User: The target is a protein-tyrosine-phosphatase from Chlamydiota.

Target sequence: MKTVRVMFVCMGNICRSPAAEGILKHLAQNESLSLHVESCGVGDWHVGQAPDRRIQEASKARGIVLTSRAQQFQKDFFDHFDYILVADKEVLKFLYQYARTPEYKAKIALMTEFSSLYKGQDVPDPYYQPGGAFELVLDMLEESCEGLLNHIRNKEGVT

Starting binder: QSEPDRIMAAFDLEELRLQVEFYERHLGRMESEGLMRTDGSRASFEAARAWYAKYLARYLEVRAAEQ

The predicted pose of the binder on its target:
Amino acid sequence: MKTVRVMFVCMGNICRSPAAEGILKHLAQNESLSLHVESCGVGDWHVGQAPDRRIQEASKARGIVLTSRAQQFQKDFFDHFDYILVADKEVLKFLYQYARTPEYKAKIALMTEFSSLYKGQDVPDPYYQPGGAFELVLDMLEESCEGLLNHIRNKEGVT
Amino acid sequence: QSEPDRIMAAFDLEELRLQVEFYERHLGRMESEGLMRTDGSRASFEAARAWYAKYLARYLEVRAAEQ
Repeated sequence: MKTVRVMFVCMGNICRSPAAEGILKHLAQNESLSLHVESCGVGDWHVGQAPDRRIQEASKARGIVLTSRAQQFQKDFFDHFDYILVADKEVLKFLYQYARTPEYKAKIALMTEFSSLYKGQDVPDPYYQPGGAFELVLDMLEESCEGLLNHIRNKEGVT
Repeated sequence: QSEPDRIMAAFDLEELRLQVEFYERHLGRMESEGLMRTDGSRASFEAARAWYAKYLARYLEVRAAEQ
């Protein structure tokens, strides 16, 4: 069975993309699918850091442990990943400028692309926000990752 | 050489320009919206400024070499 490789991308790789990585890993842990899931950021000022404590705490309350360490997007990820899923339209535009071929561009989509509820919406950046912004982010990402997992099952001819 | 330094060294002139533009927009937004209200967000701002300076210097170096 071929391993499907998924990269989640946001600005800093400490809130949205670590949460997406953790959620998809959590949802897939009892599946017959072979998945490789990572996350990264466009910026590099958080490289090496654990996810933001607030998203860690909110995820843990849902039974999801975030284990990533921040890394920066590399253009060779276009060759190594099947899906490059971005948090918002700003990141989408940025990666489109790096994507030198139609094949690379075809790998890029919003994280919400596969969600019936949120398709086409940005996942908001909770980093600068007080209060419950982290719960909204997690709601959107759970819906989106469930949709992605269904899409992978159907497209890759498994389950 | 750190992993981020290695990644920066591998970028071509256009990719470096995109990174410089990204940092300018991000730092500009943080300043104009006052997004440095906590010790954590201030540290993030200073780290991003440090990386901006590295990308700008690398961009100028590569641009000069291609003239």

Model: All structures and effects on binding here are computed from a model's assessment of the interface, not measured.

User: The first trial is A47→G, at a helix 3 alanine resting against the target's W45. Is this variant predicted to retain less affinity than the start?

Model: No, it is predicted to retain about the same, so the start remains the running best. The methyl group may matter little, though the variant's placement is too uncertain to tell.

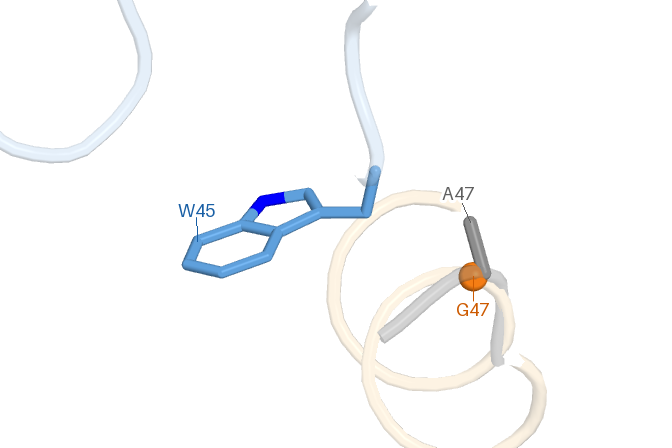
A47→G beside the target's W45, with the old side chain gray, the new one orange and target residues blue. These views use one predicted model apiece and draw its polar contacts as dashes; the text goes by what most predictions agree on, which may be fewer bonds.

User: The binder's loop residue F11 lies against the target's Y98. Predicted verdict on F11→M?

Model: Strongly beneficial, and it becomes the running best. The methionine only grazes the target's Q72 and Y98, but binder Q19 gains a hydrogen bond to the target's V42 backbone, and binder Y55 one to D44. A flexible side chain may let the helices settle better, although binder S44 and A47 lose contacts.

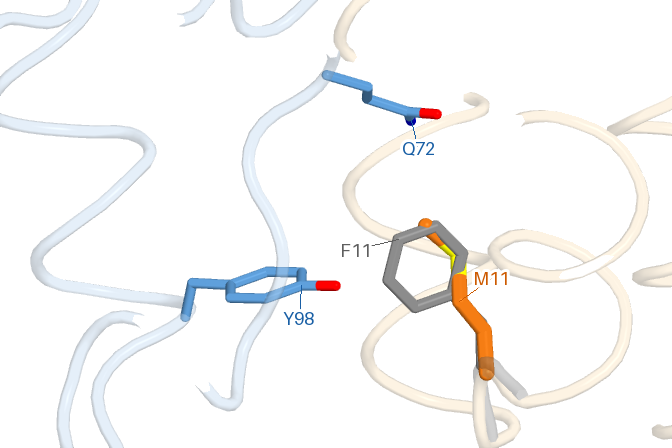
F11→M with the target's Q72 and Y98.

User: Binder F22, in helix 2, nestles among the target's M11, V42, G43, W45 and F94, while Y55, in helix 3, hydrogen-bonds to the target's D44 and Q72. Would F22→I with Y55→T be a gain or a loss for binding?

Model: A large predicted loss, with no reliable placement. The shorter side chains probably cannot reach the same partners, but their effects cannot be separated.

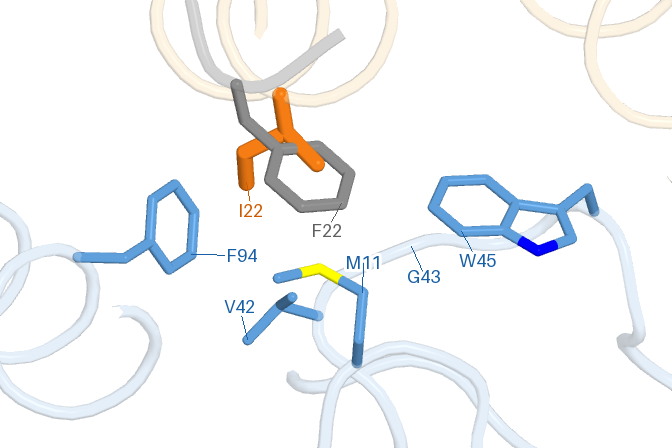
F22→I with the target's M11, V42, G43, W45 and F94.

User: Another trial pairs F22→P, at that same site, with A48→S, where helix 3 touches the target's W45. Does this variant retain less affinity than the running best?

Model: Yes, far less is predicted, and its position is unresolved. Proline may disrupt helix 2, and serine may suit the tryptophan ring less than alanine does.

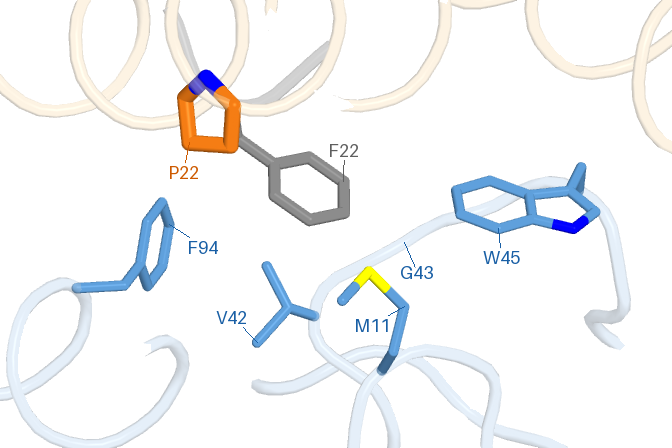
F22→P, overlaid on the earlier pose, with the target's M11, V42, W45 and F94.

User: Binder Q19, in helix 2, hydrogen-bonds to the target's V42 backbone. Predicted verdict on Q19→I?

Model: Beneficial, and it is carried forward. Isoleucine trades that bond for contact with the target's F94, while binder F22 leaves the target's G43 and W45 and reaches E90. Covering the F94 ring plausibly repays the lost bond in this setting.

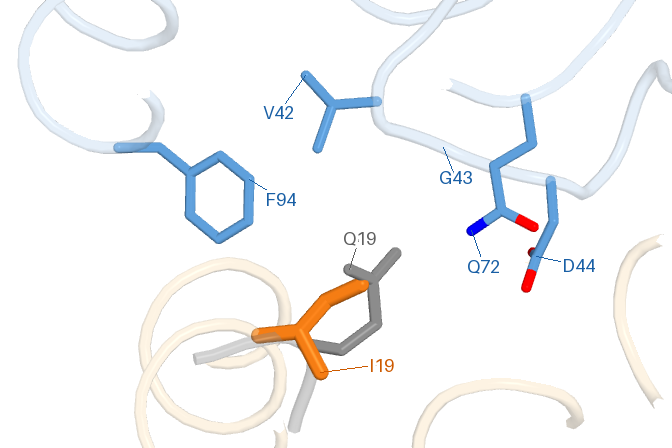
Q19→I with the target's V42, Q72 and F94.

User: In helix 2, binder E14 has no lasting target contact, while E15 lies against the target's K75 and Y98 and forms salt bridges with K75 and R100. Would E14→A with E15→F be a gain or a loss?

Model: A large computed loss, with no dependable binding geometry. Phenylalanine cannot form those salt bridges, which is a likely cause, though E14→A may contribute.

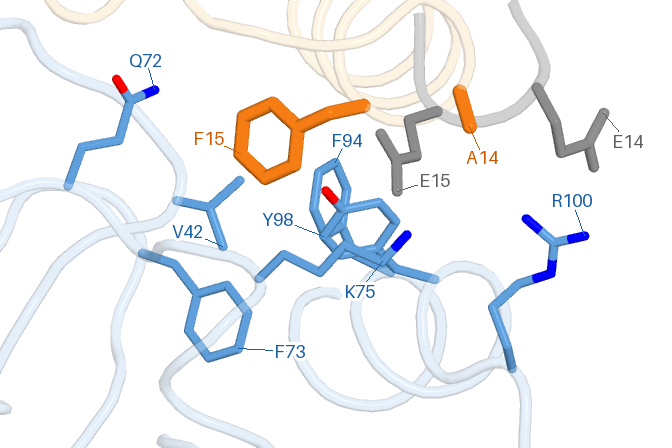
E14→A and E15→F with the target's K75, Y98 and R100.

User: E15→Q alters that same salt-bridging residue, and comes with F22→W, whose original ring now touches the target's M11, V42, E90 and F94. Does this variant retain less affinity?

Model: Yes, much less by prediction, and it cannot be placed with confidence. Glutamine lacks the charge and tryptophan may be too bulky; either could be responsible.

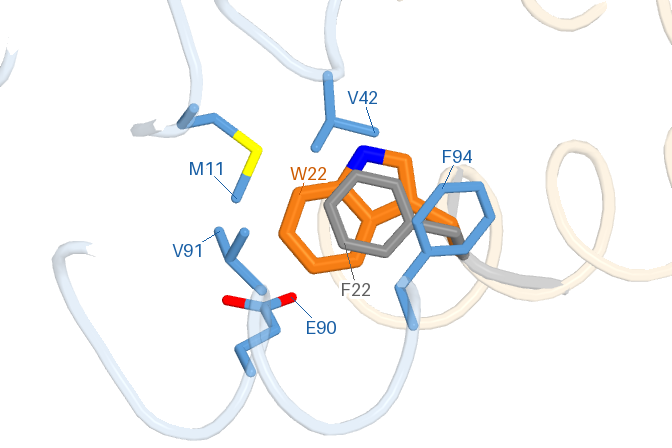
F22→W, overlaid on the earlier pose, with the target's M11, V42, E90 and F94.

User: Binder W51, in helix 3, leans on the target's D44 and W45. Predicted verdict on W51→R?

Model: Strongly detrimental. Arginine keeps both contacts and adds a salt bridge to D44, but hydrogen bonds from the binder's A10 backbone to target K75 and from binder S44 to target Y127 disappear. In this design, the new charge pair apparently cannot offset changes elsewhere.

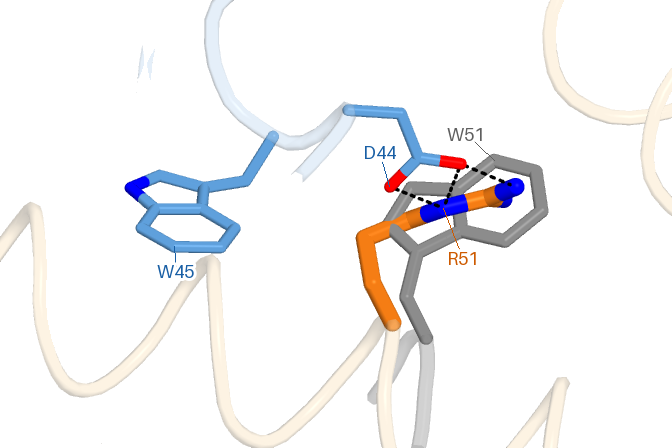
W51→R with the target's D44 and W45.

User: Binder A10, in helix 1, makes that backbone bond to K75, and S41, in helix 3, touches the target's Y128. Would A10→W with S41→F be a gain or a loss?

Model: A large predicted loss. Tryptophan only brushes K75, while phenylalanine still meets Y128. Bulk may be unwelcome at either site, but binder M11 and Y55 gain contacts, so the explanation is incomplete.

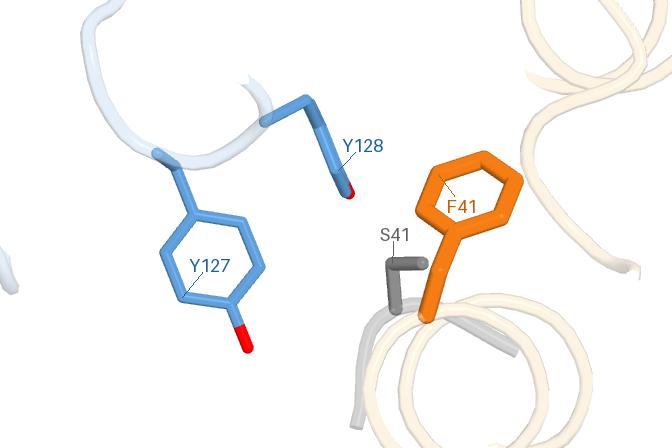
S41→F with the target's Y127 and Y128.

User: Binder Y23, in helix 2, hydrogen-bonds to the side chain and backbone of the target's D44 and touches W45. With Y23→P, plus E14→D at the position lacking a steady partner, is less affinity retained?

Model: Yes, far less is expected, and no trustworthy pose emerges. Proline removes the hydrogen-bonding side chain and probably distorts the helix, although it is not tested alone.

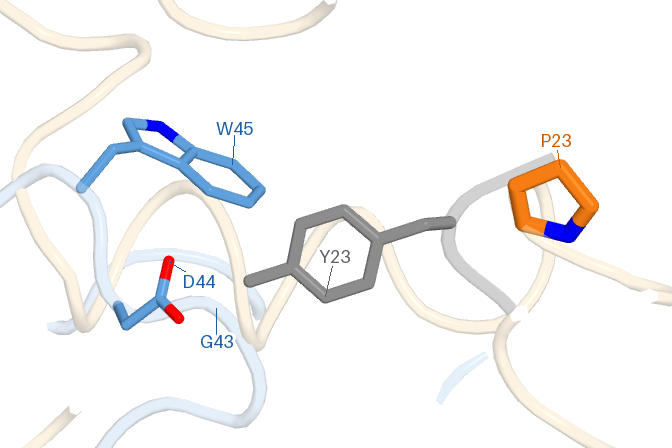
Y23→P, overlaid on the earlier pose, with the target's G43, D44 and W45.

User: Predicted verdict on E15→Y alone, replacing the glutamate paired with the target's K75 and R100?

Model: Strongly detrimental. The binder shifts, and tyrosine hydrogen-bonds to the target's V42 backbone and meets Q72, F94 and Y98. Both salt bridges are gone, so together with the phenylalanine and glutamine variants, this suggests that the negative charge matters.

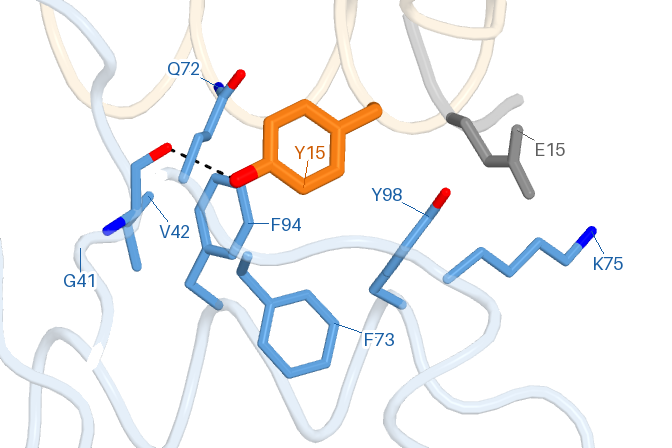
E15→Y with the target's V42, Q72, K75, F94 and Y98.

User: Binder F22 touches the target's M11, V42, E90 and F94, and M30, further along helix 2, touches the target's Y128. Would F22→M with M30→I be a gain or a loss?

Model: A predicted gain, and both join the running best. M22 keeps those partners except E90, and I30 stays on Y128. Binder S44 switches its hydrogen bond from target Y127 to W45, while binder Y23 loses its bond to the D44 backbone. Unbranched, flexible methionine may fit this nonpolar patch well, but neither replacement can take sole credit.

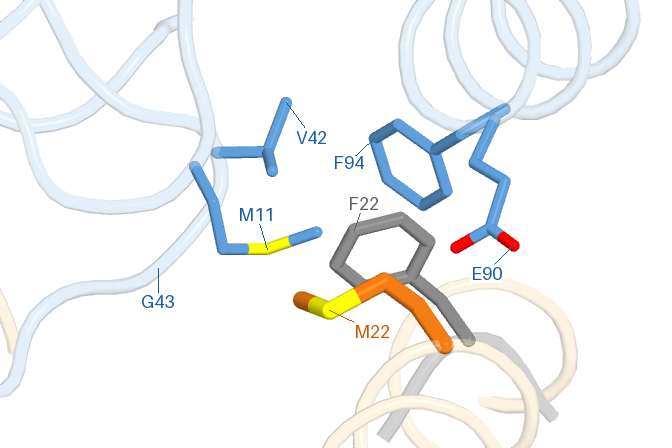
F22→M with the target's M11, V42, E90 and F94.

User: Binder E3, in helix 1, hydrogen-bonds to the target's Q74, and L35, in a loop, rests on the target's Y128. Does E3→R with L35→F retain less affinity than the running best?

Model: Yes, it is predicted to retain less. Arginine scarcely reaches Q74, while phenylalanine stays against Y128. The lost bond or the larger ring could be the cost, even though binder Y23 regains its bond to the D44 backbone.

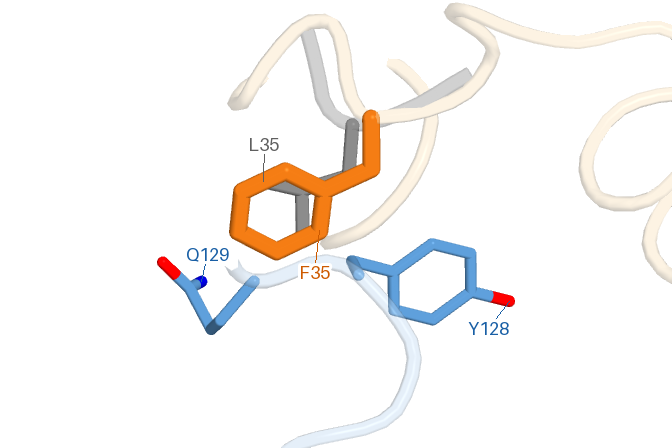
L35→F with the target's Y128 and Q129.

User: Binder A48 sits against the target's W45, and binder Y55 hydrogen-bonds to the target's D44 and Q72. Predicted verdict on A48→I with Y55→F?

Model: Strongly detrimental, leaving the binding geometry uncertain. Isoleucine may crowd W45, and phenylalanine lacks the hydroxyl for those bonds; either or both could matter.

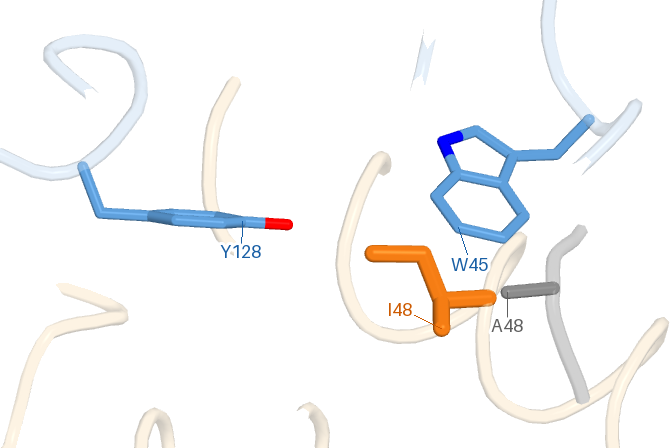
A48→I with the target's W45 and Y128.

User: Binder I19 contacts the target's F94, and binder W51 contacts the target's D44 and W45. Would I19→Q with W51→R be a gain or a loss?

Model: A predicted gain, and both are carried forward. Q19 bonds to the target's V42 backbone while touching F94, and R51 keeps both contacts and forms a salt bridge with D44. Binder M22 reaches target W45 and binder R25 pairs with target E90, although helix 1 loses some contacts.

Earlier, glutamine trailed isoleucine, and W51→R alone fared far worse. Their value therefore seems to depend on each other, or on M22 and I30 now being present.

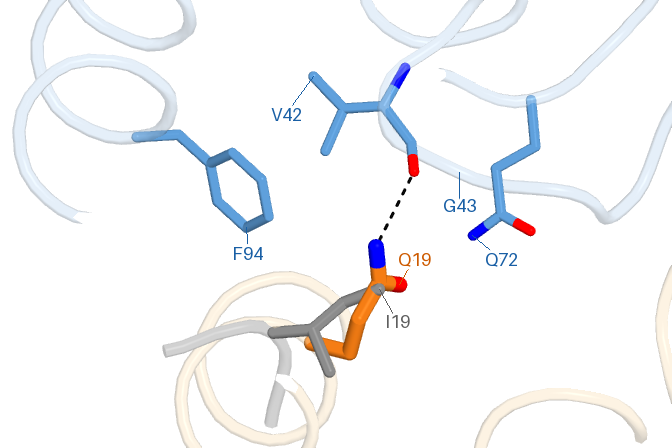
I19→Q with the target's V42, G43, Q72 and F94.

User: Q19→H replaces that glutamine spanning the target's V42 backbone and F94. Does this variant retain less affinity?

Model: No, predicted affinity is about the same, and the running best keeps Q19. Histidine lies against the target's F94 and Y98, perhaps making up for the lost hydrogen bond and reduced packing by binder M22 and Y55.

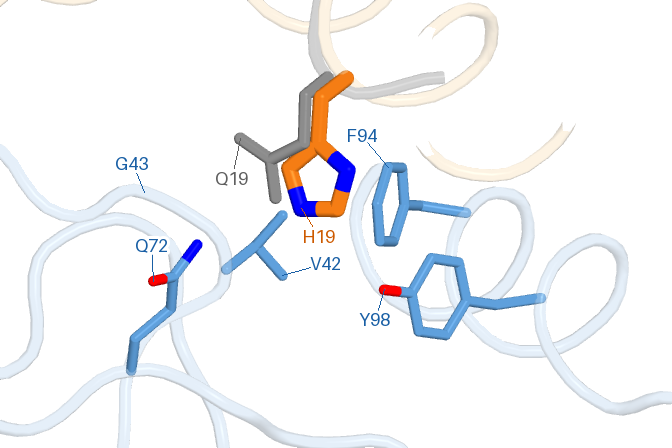
Q19→H with the target's V42, F94 and Y98.

User: Which design is best overall?

Model: The one carrying F11→M, F22→M, M30→I and W51→R, which has a confidently modelled interface and is predicted to bind far better than the start.

Its sequence: QSEPDRIMAAMDLEELRLQVEMYERHLGRIESEGLMRTDGSRASFEAARARYAKYLARYLEVRAAEQ

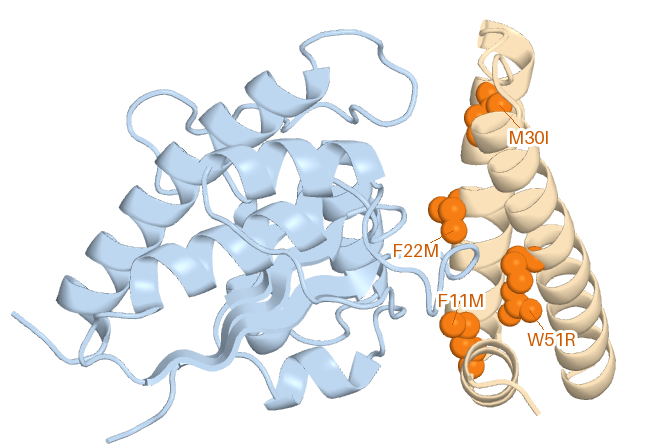
The whole final complex, with the target pale blue, the binder pale orange and side chains that differ from the start as orange spheres.

User: What does this target want from a binder?

Model: The predictions favor an interface carried by helices 2 and 3. In helix 2, they favor glutamate at 15 for the target's K75 and R100, a fitting nonpolar residue such as methionine at 22 for its M11, V42 and F94, and tyrosine at 23 for its D44. Position 19 accepts glutamine, histidine or isoleucine, depending on context.

In helix 3, they favor keeping small A48 against the target's W45 and the Y55 hydroxyl toward its D44 and Q72, with arginine at 51 favored only alongside Q19, M22 and I30. Binder I30, L35 and S41 cover the target's Y128, and methionine is preferred to phenylalanine at binder position 11.

They disfavor losing the charge at binder position 15. Less certainly, since these replacements come in pairs, they also disfavor proline in helix 2, isoleucine or tryptophan at 22, replacing Y55, and added bulk at 10, 41 or 48.